Interviewer: A lysine on one of the target's helices is ringed by antibody aspartates. The target is a HigA family addiction module antidote protein from Prevotellaceae, possibly just one domain of it, and the binder is an antibody Fv.

Target sequence: MAVHPGMMIKPELDERGISQKEFAKILGTQPSHLSEVLNGKRALTTELAVKIENAIGLPAKILLSAQTQYELESTVEDNQHETVALTIPVRDRNLLQELVRKFGWACVF

Starting design: VH: EVQLVESGGGLIQPGGSLRLSCVVSGFDVGTVVMSWIRQAPGKGLEWVSVIINKVEMHYADSVKGRFTISRDSSQNTLYLQMNSLRAEDTAVYYCARLGSGLAAWGQGTLVTVSS VL: DIQMTQSPSPLSASVGDRVTITCQASQDISKDLNWYQQKPGKAPKLLIHDATNLQAGVPSRFSGSGSGTDFTFTISSLQPEDIATYYCQQDKTNRYTFGGGTKVEIK

In silico complex, binder last:
């Protein structure tokens, strides 16, 4: 149920037509390292989140909050669900719609 | 929809300067990796320069110190400032976007350096 | 800089022939090798990226293989429209060096 940062980043790259290889060069990171972050296999660092915000405009705070929530839900076996309210810029509305559609999120606007 | 259009080529004397422009449509020039490639008449392709992001640019050794790559996102235009031109700089100059390979190229602009 | 060495250059072949072009990098570039086709008076056209991946719209008779330092580009059955010069190019580093080119001609 939790969204990791790669689920927000990948659609933005697709919309802009930016490949992961190209994005790795822009960020100054290895393609394999970026791939692992985007697939939730490696934690998003603050440094990388800032670079991503500078490159494509996704706020680093939102990305890091998603990483933290993903880690909490991945390590907790409690069946209780918590609601998280996110503020997303209007230009990211398509990203939000795809996330809701794909993962069944309850959105509070 | 993606288009790259170079301009600014021409005939120039050795030691002169030219600025090439590459007007881009279909994507934001400031958010992607852009490169200049040249081809001397009858010769192969030679990589010239790349702009990676706001702070990272690279140049072939043959042009380092004489050429400067830059871009202006408000005009969606990539530039190549060429100073201290030499006869061996004579070539068609292409701008290209580097993604998974150089998939988008302009038509090229000819620079001739001759006394 | 990474030097890229193409062979043969030039290459003469008949329509229907299998054409093979090799590209050797001076150091390990993993699979970060691209192949381009250029016809006279035109800009290069990307055919294959990352050693093996065919660009959309590129005929399936074109293929690429290799990793590390040794790469191969193949046209399985040469067609008249394939007469062109072919280039390899590495993008492992931020200095995107090209091979010297292979001009494919009709015998």
């Amino acid at each position: 149920m939790a969204v990791h940062p790669g689920m927000m980043i990948k659609p933005e790259l697709d919309e802009r037509g930016i490949s992961q290889k190209e994005f790795a060069k822009i960020l100054g990171t290895q393609p394999s390292h970026l791939s692992e972050v985007l697939n939730g296999k490696r934690a998003l660092t603050t440094e990388l989140a800032v670079k991503i915000e500078n490159a494509i405009g996704l706020p680093a705070k939102i990305l890091l909050s998603a990483q933290t929530q993903y880690e909490l839900e991945s390590t907790v076996e409690d069946n209780q669900h918590e609601t998280v309210a996110l503020t997303i810029p209007v230009r990211d509305r398509n990203l939000l719609q795809e996330l809701v559609r794909k993962f069944g999120w309850a959105c509070v606007f | 929809e993606v288009q790259l259009v170079e301009s600014g080529g021409g005939l120039i004397q050795p030691g002169g300067s030219l600025r090439l422009s590459c007007v881009v449509s279909g994507f934001d020039v400031g958010t992607v990796v852009m490169s200049w490639i040249r081809q001397a008449p009858g010769k192969g392709l030679e990589w010239v320069s790349v702009i990676i992001n706001k702070v990272e640019m690279h140049y072939a050794d043959s042009v380092k110190g004489r050429f400067t790559i830059s871009r202006d996102s408000s005009q969606n235009t990539l530039y190549l400032q060429m100073n201290s031109l030499r006869a061996e700089d004579t070539a068609v100059y292409y701008c290209a976007r580097l993604g998974s390979g150089l998939a988008a190229w302009g038509q090229g602009t000819l620079v001739t350096v001759s006394s | 800089d990474i030097q890229m060495t193409q062979s043969p250059s030039p290459l003469s072949a008949s329509v229907g022939d299998r054409v093979t072009i090799t590209c050797q990098a001076s150091q390990d570039i993993s699979k970060d090798l691209n192949w381009y086709q250029q016809k006279p008076g035109k800009a290069p056209k990307l055919l294959i990226h990352d050693a093996t991946n065919l660009q959309a719209g590129v005929p399936s008779r074109f293929s690429g293989s290799g990793s590390g330092t040794d790469f191969t580009f193949t046209i399985s059955s040469l067609q008249p429209e394939d007469i062109a010069t072919y280039y390899c190019q590495q993008d492992k580093t931020n200095r995107y060096t090209f091979g010297g080119g292979t001009k494919v001609e009709i015998k």

How should I read the structures?

Designer: Structures and binding changes alike come from a prediction model and its score, not from the lab. H: and L: mark the heavy and light chains, each numbered sequentially, and target residues have no prefix. That lysine is K21, in a site that includes helical E22, K25 and I26 and loop residues G17, I18 and S19. Each trial modifies the reference, the best design so far.

Interviewer: In CDR-H3, H:R97 hydrogen-bonds to the G17 backbone and forms a salt bridge with E22. What does H:R97T do?

Designer: It is predicted to weaken binding, and no reliable pose emerges. Threonine probably lacks the reach and positive charge this spot favors. The starting design remains the reference.

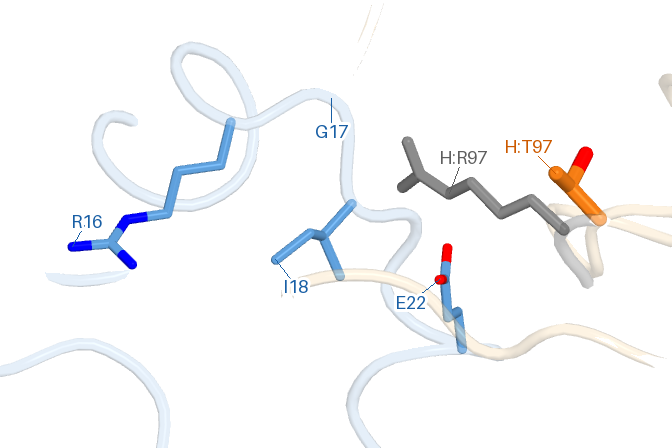
H:R97T near R16, G17, I18 and E22, with the old side chain gray, the new one orange and target residues blue. Dashes in these pictures mark polar contacts in a single prediction; the discussion ignores those that don't recur across predictions.

Interviewer: And H:S100N/H:L102F, in the same loop? H:S100 grazes S19, while H:L102 has no steady contact.

Designer: The pair is superior by the score and becomes the reference. H:N100 brushes S19 and K21, and H:F102 still has no steady partner, so the contacts explain little.

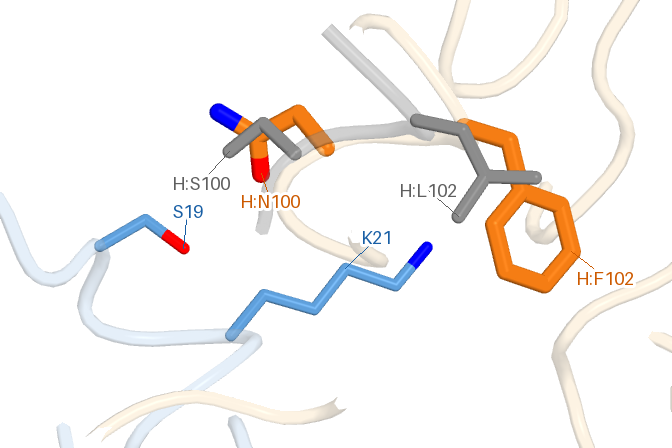
H:S100N/H:L102F with S19 and K21.

Interviewer: L:Y96, in CDR-L3, rests against K25. How does L:Y96F fare?

Designer: It is predicted to strengthen binding, so it carries forward. The ring still packs there, and L:T93 recovers a backbone hydrogen bond to K25 seen in the starting design. A purely nonpolar ring may suit the lysine's hydrocarbon stem better.

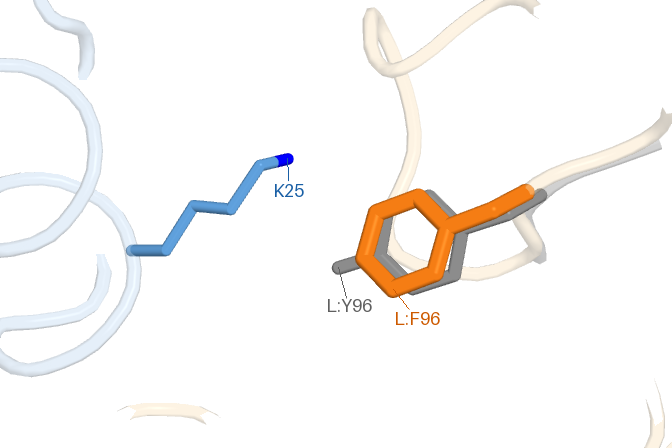
L:Y96F beside K25.

Interviewer: What about H:G99D/L:D91V? H:G99 skims S19 and E22, and L:D91 has a salt bridge with K21 and a backbone hydrogen bond to K25.

Designer: That is far inferior by the score, with no dependable pose, and is dropped. Valine removes a charge partner for K21, while the new aspartate could repel E22. Either might be responsible.

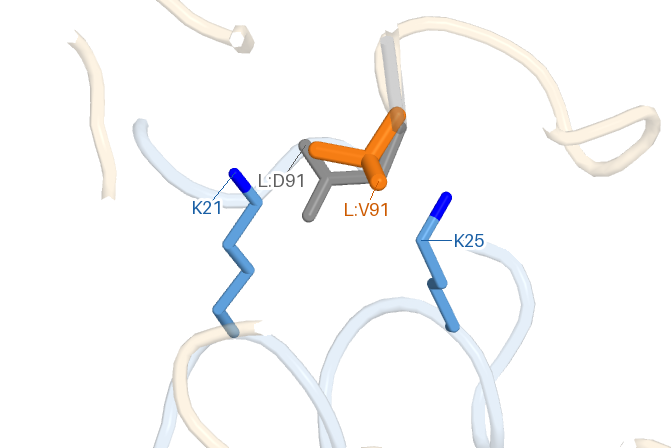
L:D91V with K21 and K25, overlaid on the earlier design's pose.

Interviewer: Consider H:V33L/L:T93G. In CDR-H1, H:V33 packs against E22 and I26, with a backbone hydrogen bond to E22. L:T93 has its backbone bond to K25.

Designer: Predicted binding weakens, and the reference stands. Both backbone bonds survive, but the leucine trades I26 for K25, and L:N94 loses its hydrogen bond to K25. The larger side chain may fit less well, or glycine may loosen CDR-L3.

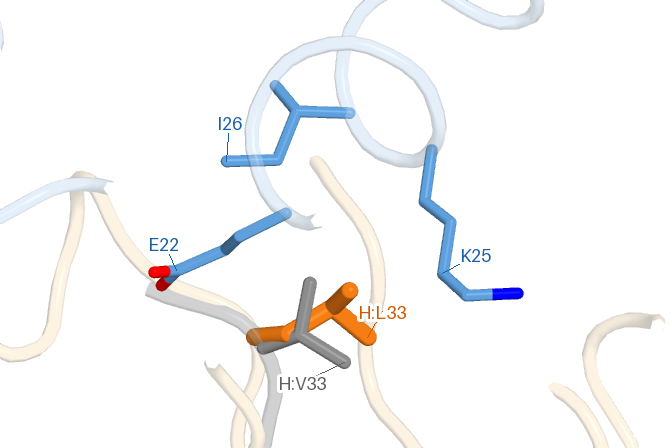
H:V33L among E22, K25 and I26.

Interviewer: H:V33L also appears in H:V33L/H:I52F/H:G99S/L:F96Y. H:I52, in CDR-H2, lightly touches K25 and I26, and the others start with the contacts we have described. What happens?

Designer: This set is predicted to weaken binding greatly and is discarded. H:L33 and H:F52 both press on K25, L:Y96 hydrogen-bonds to it, and H:S99 still skims S19 and E22. Gone are the H:L98 packing on K25, the backbone bonds from L:D91 and L:T93 to K25, and the one from position H:33 to E22. Crowding around K25 is a plausible cause.

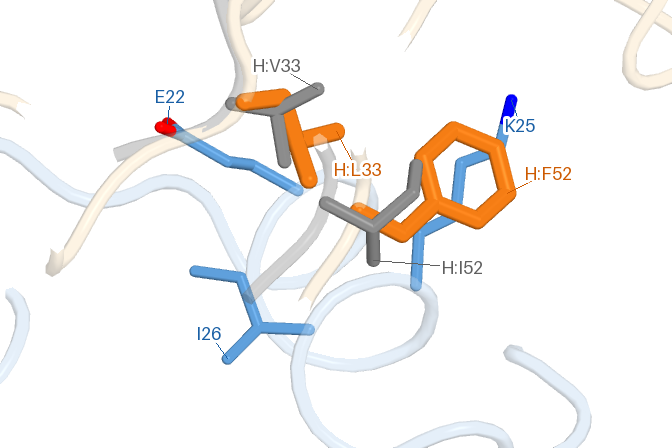
H:V33L/H:I52F with E22, K25 and I26.

Interviewer: H:N53 hydrogen-bonds to the I26 backbone, and L:T93 still bonds to K25. What comes of H:N53D/L:T93S?

Designer: By the score it is much inferior, so neither stays. Serine keeps the backbone bond, but H:D53 only grazes I26, and L:D32 loses its salt bridge with K21. New heavy-chain contacts with E22 and S19 do not compensate. Aspartate lacks asparagine's amide donor, which may be what the I26 backbone needs.

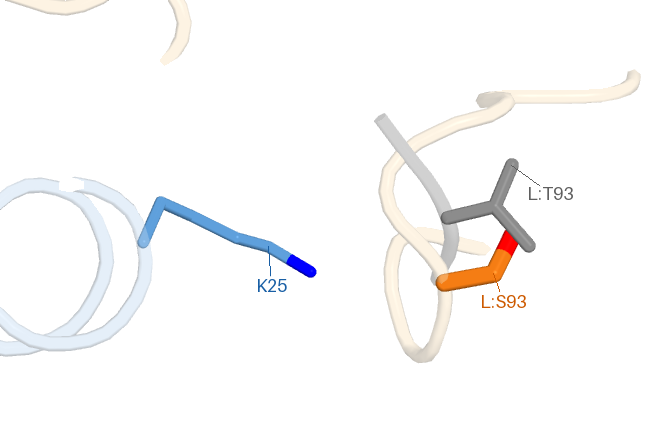
L:T93S next to K25.

Interviewer: In H:L98E/H:N100Q, the leucine starts out packed against K25, and the asparagine brushes S19 and K21. What is the result?

Designer: Binding is predicted to weaken sharply, leaving the reference in place. H:Q100 packs against S19, but H:E98 makes only glancing contact with E22 and K25, and the L:T93 bond disappears. Glutamate might seem a natural partner for lysine, yet here it replaces nonpolar packing and brings like charge near E22.

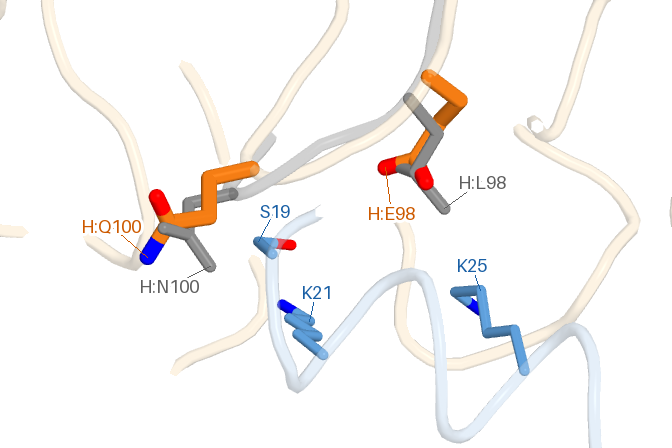
H:L98E/H:N100Q with S19, K21 and K25.

Interviewer: H:L98F/L:T93H/L:N94K/L:F96V changes residues that meet K25, H:L98 and L:F96 by packing, L:T93 and L:N94 by hydrogen bonding. How does it compare?

Designer: It is far inferior by the score and is not kept. The model cannot place it confidently. Reshaping the packing around K25 while adding a nearby positive charge could explain that, though no substitution can be singled out.

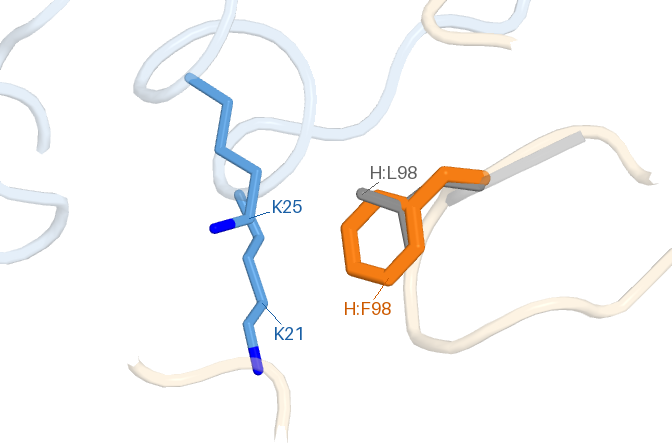
H:L98F with K21 and K25, superimposed on the earlier design's pose.

Interviewer: What of H:I52D/H:N53D? H:I52 lies lightly against K25 and I26, and H:N53 bonds to the I26 backbone.

Designer: A large weakening of binding is predicted, with no trustworthy pose, so the reference holds. The amide donor is lost again, and adjacent carboxylates probably sit poorly beside nonpolar I26.

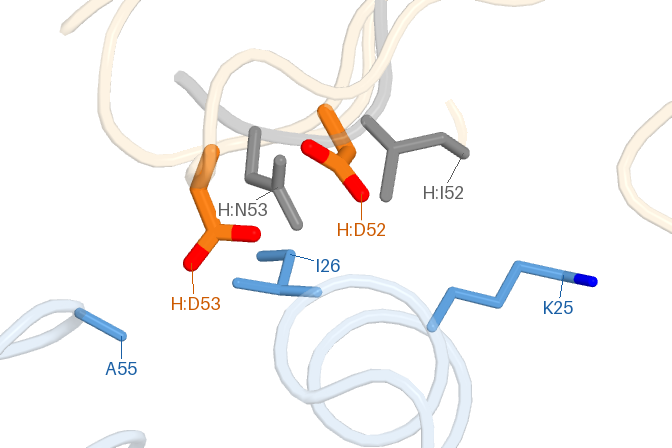
H:I52D/H:N53D near K25, I26 and A55, laid onto the earlier design's pose.

Interviewer: Take H:H58N/H:R97K. H:H58, in CDR-H2, has no steady contact, while H:R97 engages G17 and E22.

Designer: This variant is superior by the score and becomes the reference. Lysine keeps the G17 bond without the E22 salt bridge, H:G99 gains a backbone bond to S19, and H:N58 stays clear of the target. Unlike threonine, lysine is long and positive, which may be enough here. Which substitution supplies the gain is unresolved.

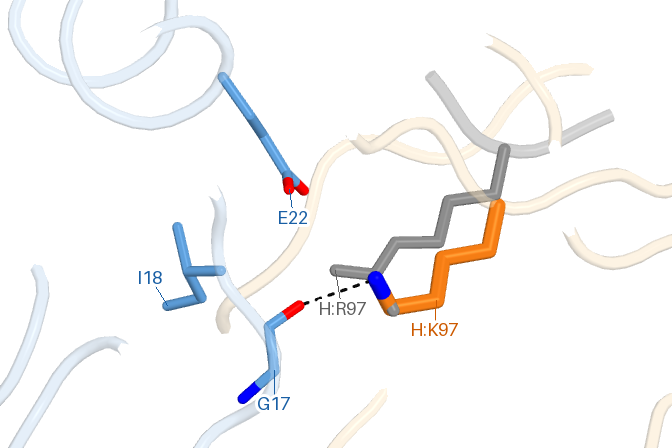
H:R97K with G17, I18 and E22.

Interviewer: How about H:N53R/H:L98E, replacing the residues that bond to the I26 backbone and pack against K25?

Designer: It is predicted to weaken binding severely and is set aside, with no convincing pose. Arginine can donate hydrogen bonds but may be too long for asparagine's place, and glutamate again removes the leucine's nonpolar surface.

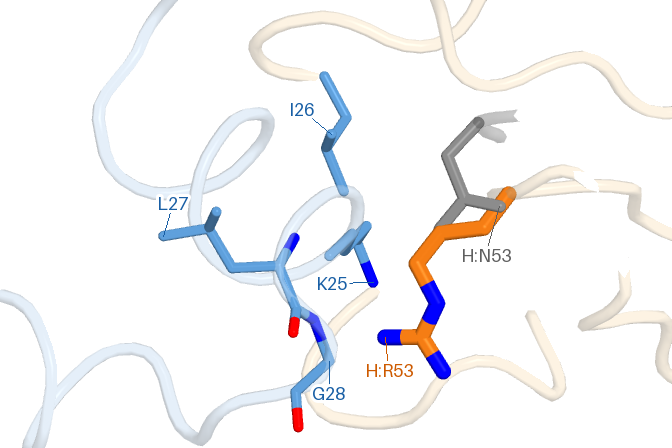
H:N53R near K25, I26, L27 and G28.

Interviewer: H:G99 now bonds to S19 through its backbone, and L:D32, in CDR-L1, packs and forms a salt bridge with K21. What does H:G99N/L:D32S do?

Designer: It proves far inferior by the score, and the reference is unchanged. The pose is uncertain. Serine withdraws a charge from K21, and any side chain at H:99 may hinder the loop's close approach.

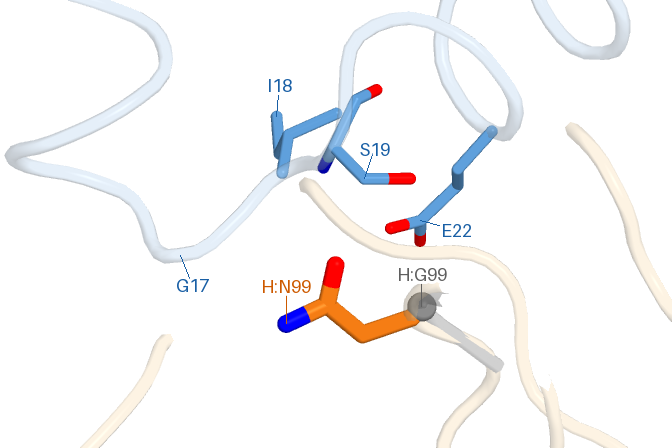
H:G99N with G17, I18, S19 and E22, overlaid on the earlier design's pose.

Interviewer: And H:V33W/L:D50Q? H:V33 sits against E22 and I26, and L:D50, in CDR-L2, has a salt bridge with K21.

Designer: Predicted binding is much weaker, so this is dropped too. No firm pose is found. Tryptophan may overfill the valine's space, and glutamine cannot balance the charge of K21.

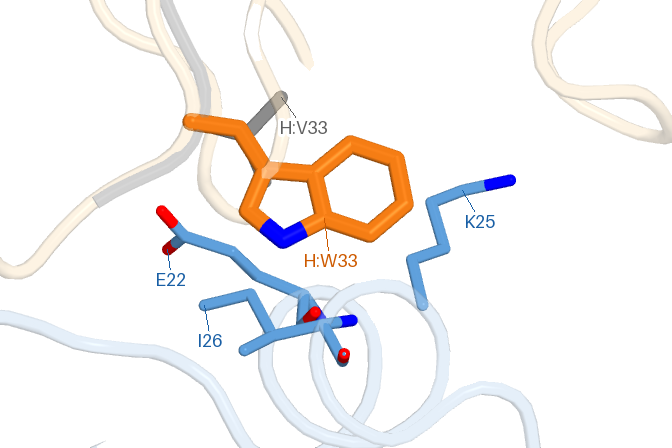
H:V33W with E22, K25 and I26, superimposed on the earlier design's pose.

Interviewer: What happens with H:K54Q/H:K97R/H:G101K/L:K92Y? H:K54 grazes the target's N54, H:K97 bonds to G17, H:G101 has no steady contact, and L:K92 skims K25.

Designer: Together they are predicted to strengthen binding, and they carry forward. Arginine keeps the G17 bond and restores the E22 salt bridge. H:Q54 and H:K101 have no steady partners, and L:Y92 still skims K25. H:V32 now packs against E22 and H:N100 against S19, while the H:G99 backbone bond moves from S19 to K21. The H:L98 packing and L:D32 salt bridge are lost. The restored bridge may help, but this trial cannot isolate it.

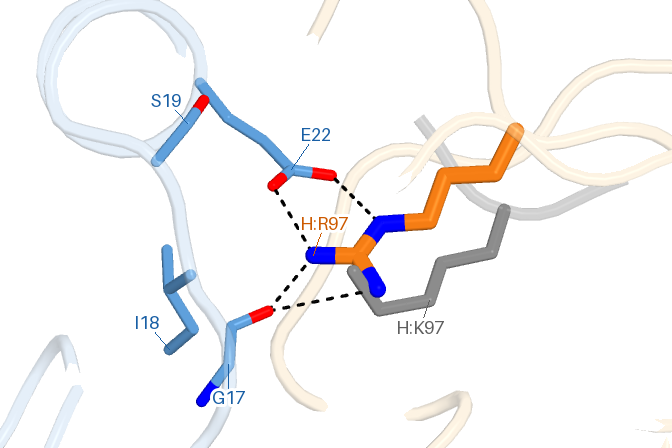
H:K97R with G17, I18, S19 and E22.

Interviewer: Which design is best overall?

Designer: That one, which is far superior to the start by the score and has a confidently predicted interface. It carries H:K54Q/H:H58N/H:S100N/H:G101K/H:L102F/L:K92Y/L:Y96F, with H:R97 back as it began.

Final design: VH: EVQLVESGGGLIQPGGSLRLSCVVSGFDVGTVVMSWIRQAPGKGLEWVSVIINQVEMNYADSVKGRFTISRDSSQNTLYLQMNSLRAEDTAVYYCARLGNKFAAWGQGTLVTVSS VL: DIQMTQSPSPLSASVGDRVTITCQASQDISKDLNWYQQKPGKAPKLLIHDATNLQAGVPSRFSGSGSGTDFTFTISSLQPEDIATYYCQQDYTNRFTFGGGTKVEIK

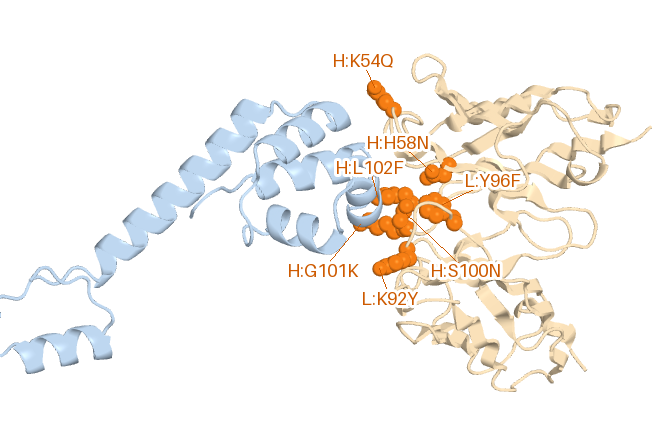
The whole final complex, with the target pale blue, the binder pale orange and side chains that differ from the start as orange spheres.

Interviewer: So what does this target want from a binder?

Designer: The predictions favor acidic partners for K21 at L:D50 and L:D91. Around K25 they favor nonpolar packing from L:F96 and H:I52, with hydrogen bonds from L:N94 and the backbones of L:D91 and L:T93. E22 and I26 suit compact H:V33, and the I26 backbone suits the amide of H:N53. G17 takes a long, positive side chain at H:97, where arginine also reaches E22. In the final model, H:F102 covers G17, I18 and S19, H:N100 packs against S19, and H:G99 bonds to K21.

The predictions disfavor threonine at H:97, extra bulk at H:33, charge at H:53, replacing H:L98 or H:G99, and stripping acids from around K21. Apart from the threonine, those warnings come from combined substitutions, so they say less about any single position.